The target is a GxxExxY protein from Gemmatimonas sp.: MKGGKPAAVIVAAMRYLLDSLTDRLLACYDGVRRQLPLGLELSSYVRALALDCRRAGMQTVCDRPFDVRYGGEVVGQYRAALVVDGLVLVEPRQANRLTAIDQRHLLGALRTSGLPLGLVLNFGARRESCRVELWPAVARVAEPRPSGPGLAG

The starting design is a 93-residue minibinder: WWREIFEYMQRLPPRLRTLLWNFIKAYIKAYRRARGLPDVTDEEIDNMTPEEFAERLGPPEPSPAESRKIADELIANPEVREFVREFSQYLAQ

In silico complex, binder last:
Amino acid sequence: MKGGKPAAVIVAAMRYLLDSLTDRLLACYDGVRRQLPLGLELSSYVRALALDCRRAGMQTVCDRPFDVRYGGEVVGQYRAALVVDGLVLVEPRQANRLTAIDQRHLLGALRTSGLPLGLVLNFGARRESCRVELWPAVARVAEPRPSGPGLAG
Amino acid sequence: WWREIFEYMQRLPPRLRTLLWNFIKAYIKAYRRARGLPDVTDEEIDNMTPEEFAERLGPPEPSPAESRKIADELIANPEVREFVREFSQYLAQ
Repeated sequence: MKGGKPAAVIVAAMRYLLDSLTDRLLACYDGVRRQLPLGLELSSYVRALALDCRRAGMQTVCDRPFDVRYGGEVVGQYRAALVVDGLVLVEPRQANRLTAIDQRHLLGALRTSGLPLGLVLNFGARRESCRVELWPAVARVAEPRPSGPGLAG
Repeated sequence: WWREIFEYMQRLPPRLRTLLWNFIKAYIKAYRRARGLPDVTDEEIDNMTPEEFAERLGPPEPSPAESRKIADELIANPEVREFVREFSQYLAQ
């Protein structure tokens, strides 16, 4: 019912819109990497990214909390380092490489926040990013579990 | 094509149906602005036949430049952002 051909068409349209936003966001990420040296505190890269995103016309919120719920009760918080335009959740890293663990963590963050799209952005030596969409049939990462094949268009 | 979308829309929860319909209307307006075509009102869109929908959103596909302009207009619209969030959550359930 939720899936099928009409849903896939709508998802493609939504993805196209999100690509426009993420292209601009990734350009800002590249700018930060060109202008700041390696080895700074991770928060410096996040604040610089947020600044460049705002100058490019995007709205940003740093350190954005989301409630973690279990059975209707709040049991904790996830704090997103950066949320862009109320749509894209950004998780920064300073790592040699991004791995499937980073992708799985980001998917969990999307499920907690309800946000449609996430990016892991590496501020380590390698220019590297990973994109995850909230609906599992179109995630770019290897799925942590094969539990949603019916959502693939 | 549009018949399948309209049928799908009728099966959605009422809030999502409204958000999707508003998204479709925003898309038509952004599409026409990107191509330099006359603006259309919500009333005009609400009265379109299925043939008119197909004509206004069917081939030819927008150029890459037109598509970017459409996407930038749509993603800046708070109602479109709300649709993207709500529909994504619906699909993830």

The site runs from the target's N-terminal loop (K2, P6) along a largely nonpolar helical face (I10, M14, Y16, L17, L21) to a patch around L87, P116 and W135. The binder meets it with helices 1, 2, 5 and 6. All structures and outcomes here are predicted by computation, and none has been checked by experiment. Each variant is built on the current lead, the best design so far, and compared with it.

## Variant 1

How does S67K+L74A+I75L+Y90R, in helices 5 and 6, compare with the start?

It comes out far behind in the prediction. Binder K67 still rests against target Y16, but A74 hardly reaches target L17, and L75 loses target L21 and L87. Binder R90 gives up the packing and backbone hydrogen bond with target K2. Thinner nonpolar contact may explain the drop, though no single swap is isolated.

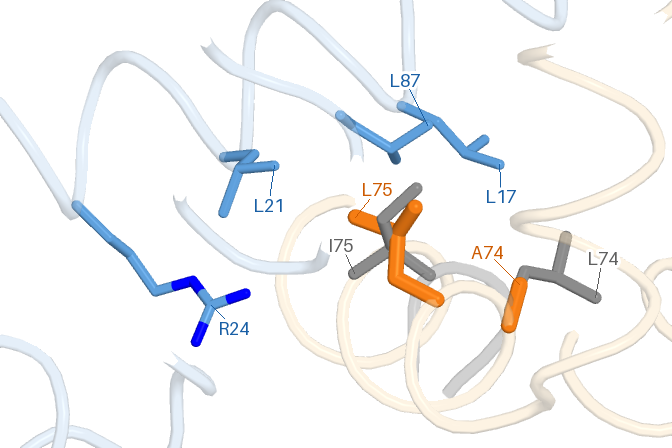
I75L and L74A near target L17, L21 and L87, with old side chains gray, new ones orange and target residues blue. In every panel, a dashed line is a polar contact in that particular model; the text counts only contacts that most of the models share.

## Variant 2

What does A71G+I75L do in helix 5?

The pair comes out ahead and becomes the current lead. Without its methyl group, binder G71 only brushes target Y16 and L17, while L75 keeps target L17 and L21 and trades L87 for S20 and R24. Leucine reaches more of the target than in variant 1, so its fit probably depends on its neighbors.

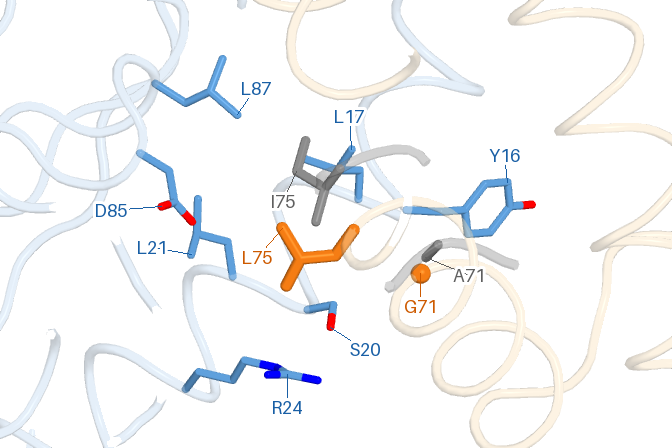
I75L and A71G beside target Y16, L17, S20, L21 and R24.

## Variant 3

Where does Y8T+E61Q, in helix 1 and a loop, leave the design?

It finishes about level, and the current lead stays. Binder Y8 hydrogen-bonds to the backbone of target K2 and lies against P6, A7 and I10, whereas threonine keeps only I10. Binder position 61 has no lasting contact either way, so the tyrosine's extra contacts appear dispensable.

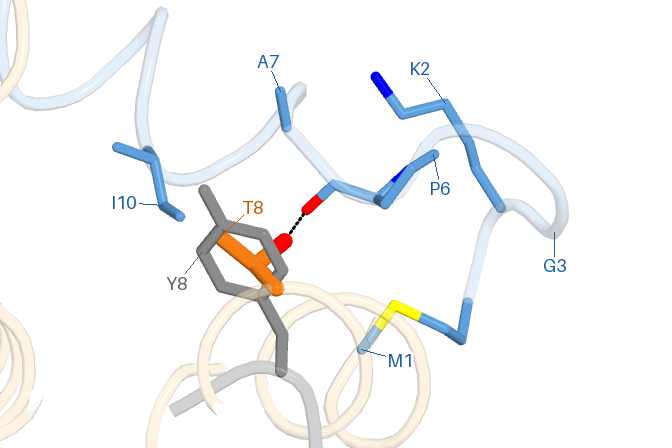
Y8T with target K2, P6, A7 and I10.

## Variant 4

How does helix 6 take F87W+Y90A?

The prediction puts this variant far behind. Binder F87 spans target A7, I10 and M14, but tryptophan holds only M14. Binder A90 lets go of target K2, and the binder shifts on the target. The larger ring may fit poorly, although the two effects cannot be separated.

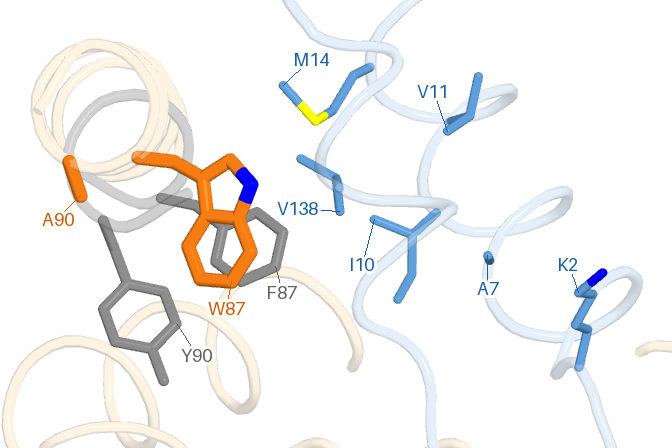
F87W and Y90A near target K2, A7, I10 and M14.

## Variant 5

What follows from Y8L+L75R+R81V+S88Y, spread over three helices?

It comes out behind. Binder Y88 spreads across target G114 to P116 and L134 to P136, adding backbone hydrogen bonds. However, binder L8 only grazes target I10, V81 remains marginal, and R75, though hydrogen-bonded to target S20, brings its positive charge near target R24. Repulsion and lost packing elsewhere plausibly outweigh the gains.

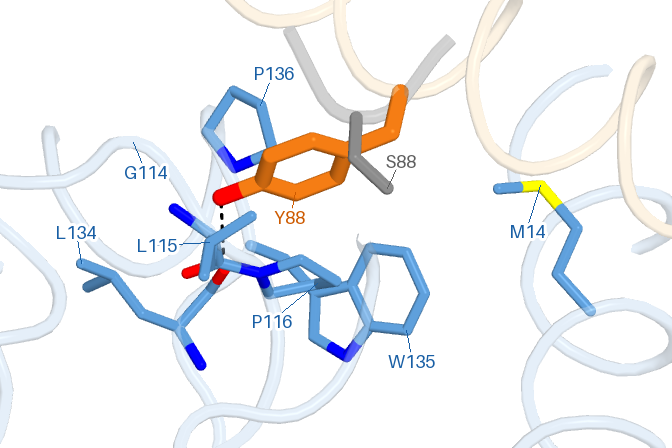
S88Y among target L115, P116, L134 and W135.

## Variant 6

What is the effect of R17Q+K69A in helices 2 and 5?

The prediction is essentially unchanged, and neither swap is kept. Neither binder position holds a contact with the target before or after. A salt bridge appears between binder R68 and target D23, without evident benefit.

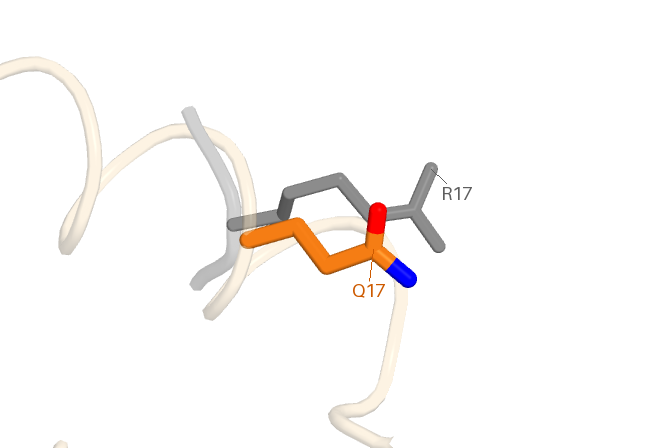
R17Q on the binder, with no target residue near enough to draw.

## Variant 7

How does E4V+F23D+D72T+V84F fare across four helices?

It falls far behind, with no reliable placement on the target, so its contacts are unknown. In the current lead, binder F23 sits against target A13 and M14, V84 against target M14 and L87, and D72 hydrogen-bonds to target S20; binder E4 is peripheral. Burying a charge at 23 or crowding position 84 could each disrupt the fit.

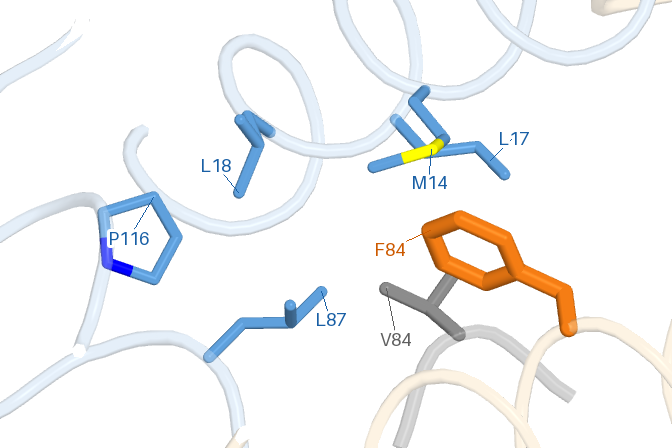
V84F with target M14, L17, L18, L87 and P116.

## Variant 8

Where does L20R+E61V+S88R+Y90F land?

This set comes out far behind. In helix 2, binder R20 still meets target I10, placing a charge by a nonpolar surface, and binder loop residue V61 skims target Y16. In helix 6, R88 hydrogen-bonds to the backbone of target G86, while F90 loses target K2. The binder settles differently, perhaps to accommodate the arginines.

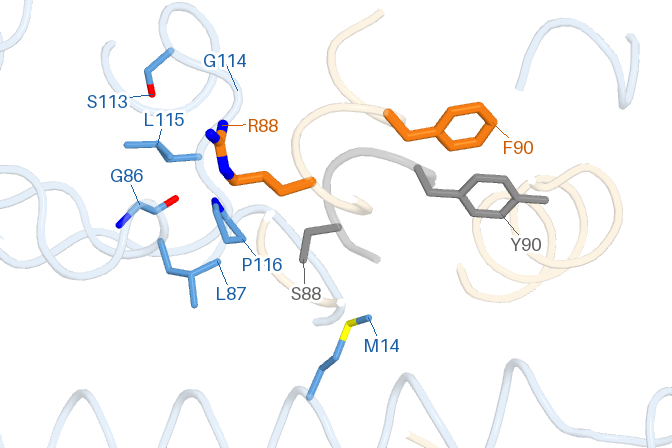
S88R and Y90F, with target G86, L115 and P116.

## Variant 9

What happens with I5L+Q93E, near the binder's two ends?

It runs about even with the current lead, which stays. Binder position 5 moves from target P6 and V9 to I10, seemingly exchanging one nonpolar contact for another. The terminal residue only brushes target K2, even with a complementary charge.

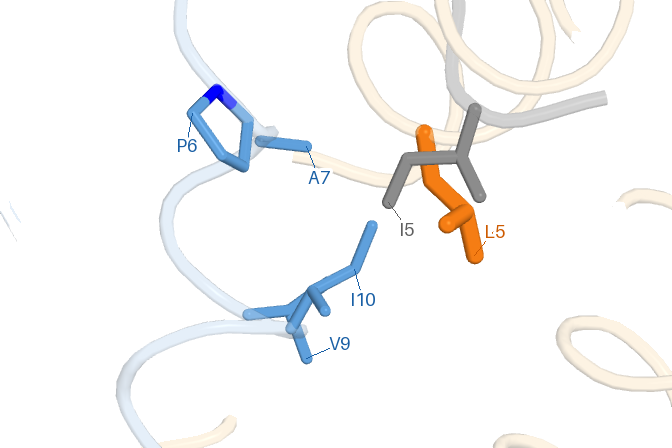
I5L beside target P6, V9 and I10.

## Variant 10

How does Y8M+L75S, in helices 1 and 5, compare?

It is neither ahead nor behind, and is set aside. Binder M8 retains only target P6. Binder S75 loses target L17 but still touches L21 and hydrogen-bonds to S20 and R24. This edge of the site offers both polar and nonpolar partners, so hydrogen bonds may compensate for lost packing.

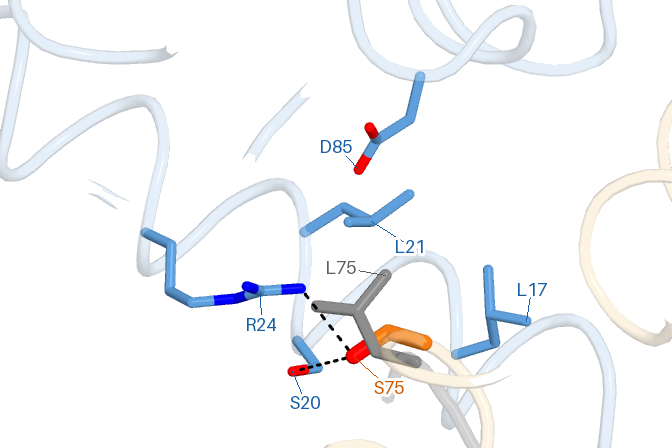
L75S near target L17, S20, L21 and R24.

## Variant 11

What does L74S+R85N do in helices 5 and 6?

The design ends up far behind. Binder S74 still touches target L17, but offers it a small polar group in place of a hydrocarbon. Binder N85 moves a backbone hydrogen bond from target D85 to G86 and loses arginine's packing against target G86 and L87. Poorer cover of either target leucine could be responsible.

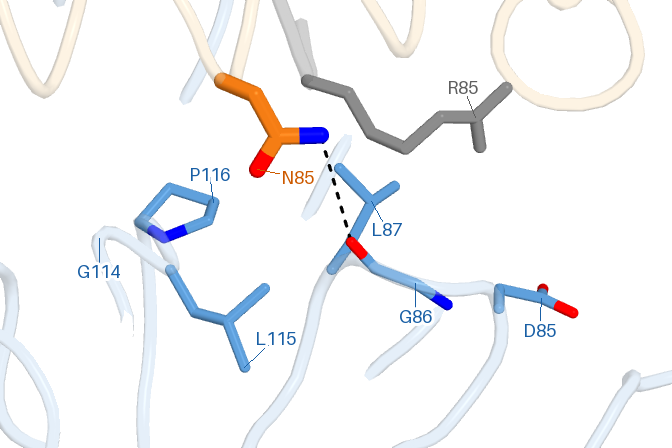
R85N beside target D85, G86 and L87.

## Variant 12

How do the same helices respond to L74K+F87R+Q89F+A92G?

The variant trails far behind in the prediction, and no dependable binding arrangement emerges. In the current lead, binder L74 covers target L17 and binder F87 covers target A7, I10 and M14, all surfaces likely to disfavor charges. Binder Q89 hydrogen-bonds to the backbone of target S113, which a phenylalanine side chain cannot do, while A92 makes little contact.

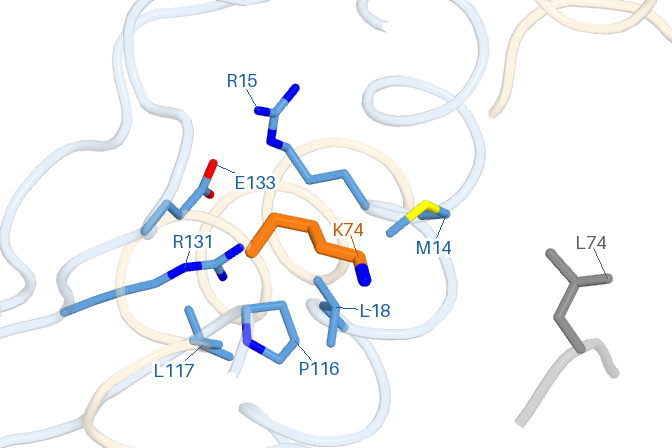
L74K, overlaid on the current lead's pose, with target M14, R15, L18 and P116.

## Variant 13

What comes of W1S+I45L+P60L+V80A?

It comes out ahead, and all four swaps pass into the current lead. Binder S1 loses target V9, A80 in helix 6 scarcely reaches target L17, and positions 45 and 60 stay off the interface, so their own contacts do not explain the gain. A subtle repacking might: binder Y27, L74 and V84 pick up target V9, A13 and L18, respectively.

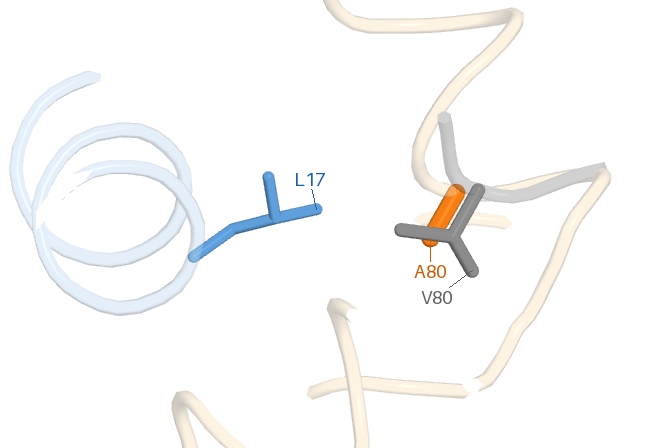
V80A next to target L17.

## Variant 14

Where does E43A+S88A, in helices 3 and 6, finish?

The result is roughly a tie, so the current lead stands. Binder A88 loses serine's hydrogen bonds to target G114 and W135 but nestles against P116 and W135. With binder position 43 off the interface, this suggests that small size matters more at 88 than the hydroxyl does.

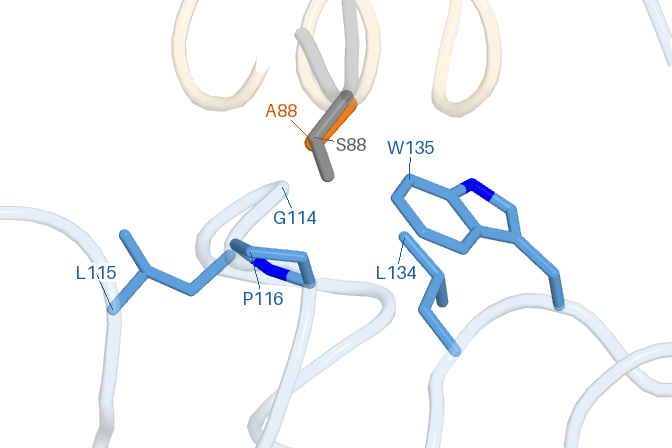
S88A with target G114, P116 and W135.

## Variant 15

How does V84I+Y90S fare in helix 6?

It comes out about level and is not carried forward. Binder I84 keeps target M14, L87 and P116, exchanging L18 for L17 and W135. Binder S90 loses target K2 and G3. Tyrosine therefore seems inessential in this setting, a reason not to blame the earlier drops on position 90 alone.

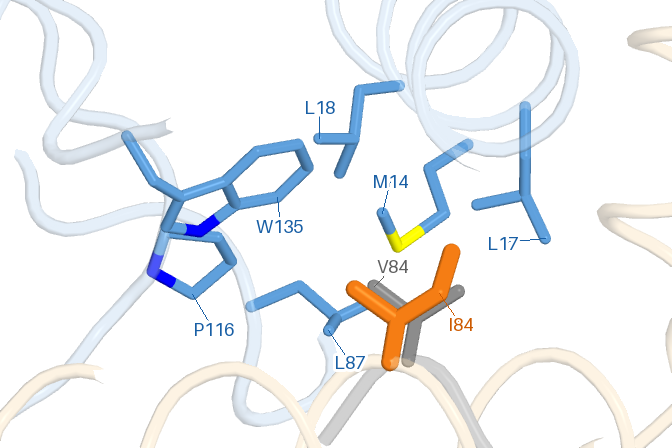
V84I among target M14, L17, L87, P116 and W135.

## Variant 16

What does R85H+S88E do in that same helix?

The prediction places it far behind. Binder H85 loses the hydrogen bond to the backbone of target D85 and most contact with G86 and L87. Binder E88 lies against target L115, P116 and W135 without serine's hydrogen bonds. Losing arginine's reach, putting a charge in a nonpolar patch, or both may be the cause.

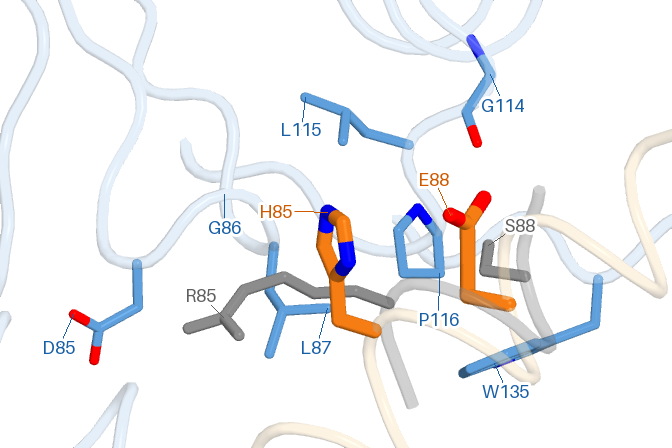
S88E and R85H near target D85, G86, L87, P116 and W135.

## The resulting design

The best design overall is variant 13, which carries W1S+I45L+P60L+A71G+I75L+V80A and comes out far ahead of the start, with a confidently predicted interface: SWREIFEYMQRLPPRLRTLLWNFIKAYIKAYRRARGLPDVTDEELDNMTPEEFAERLGPLEPSPAESRKIGDELLANPEAREFVREFSQYLAQ

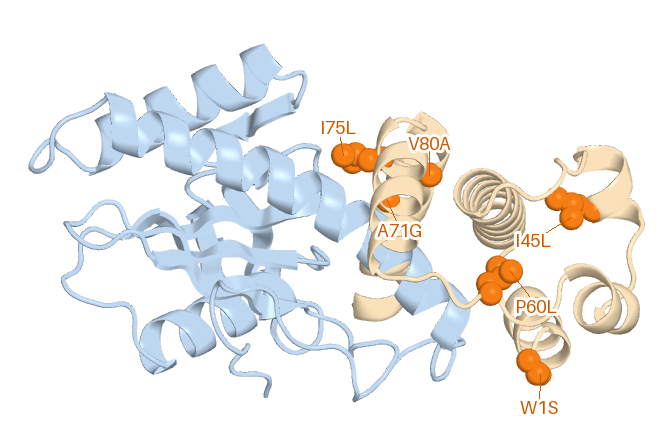
The whole complex, with the target pale blue, the binder pale orange and side chains that differ from the start as orange spheres.

## What this target wants

The predictions favor nonpolar cover along the target's helical face. Binder L20, F23, F83 and F87 surround target I10, A13 and M14, binder L74 covers target L17, and valine or isoleucine at 84 bridges target M14, L87 and P116. Near the target's loops, they favor arginine at binder 85 and a small serine or alanine at 88. At the edge, binder 75 accepts leucine or serine alongside G71, and position 8 tolerates smaller residues.

The predictions argue against charges facing the nonpolar surface, a positive charge beside target R24, and bulky residues at binder 88. Every variant that replaces binder L74, R85 or F87 comes out far behind. Those swaps always come with others, so their individual costs are uncertain, but the predictions favor keeping all three residues.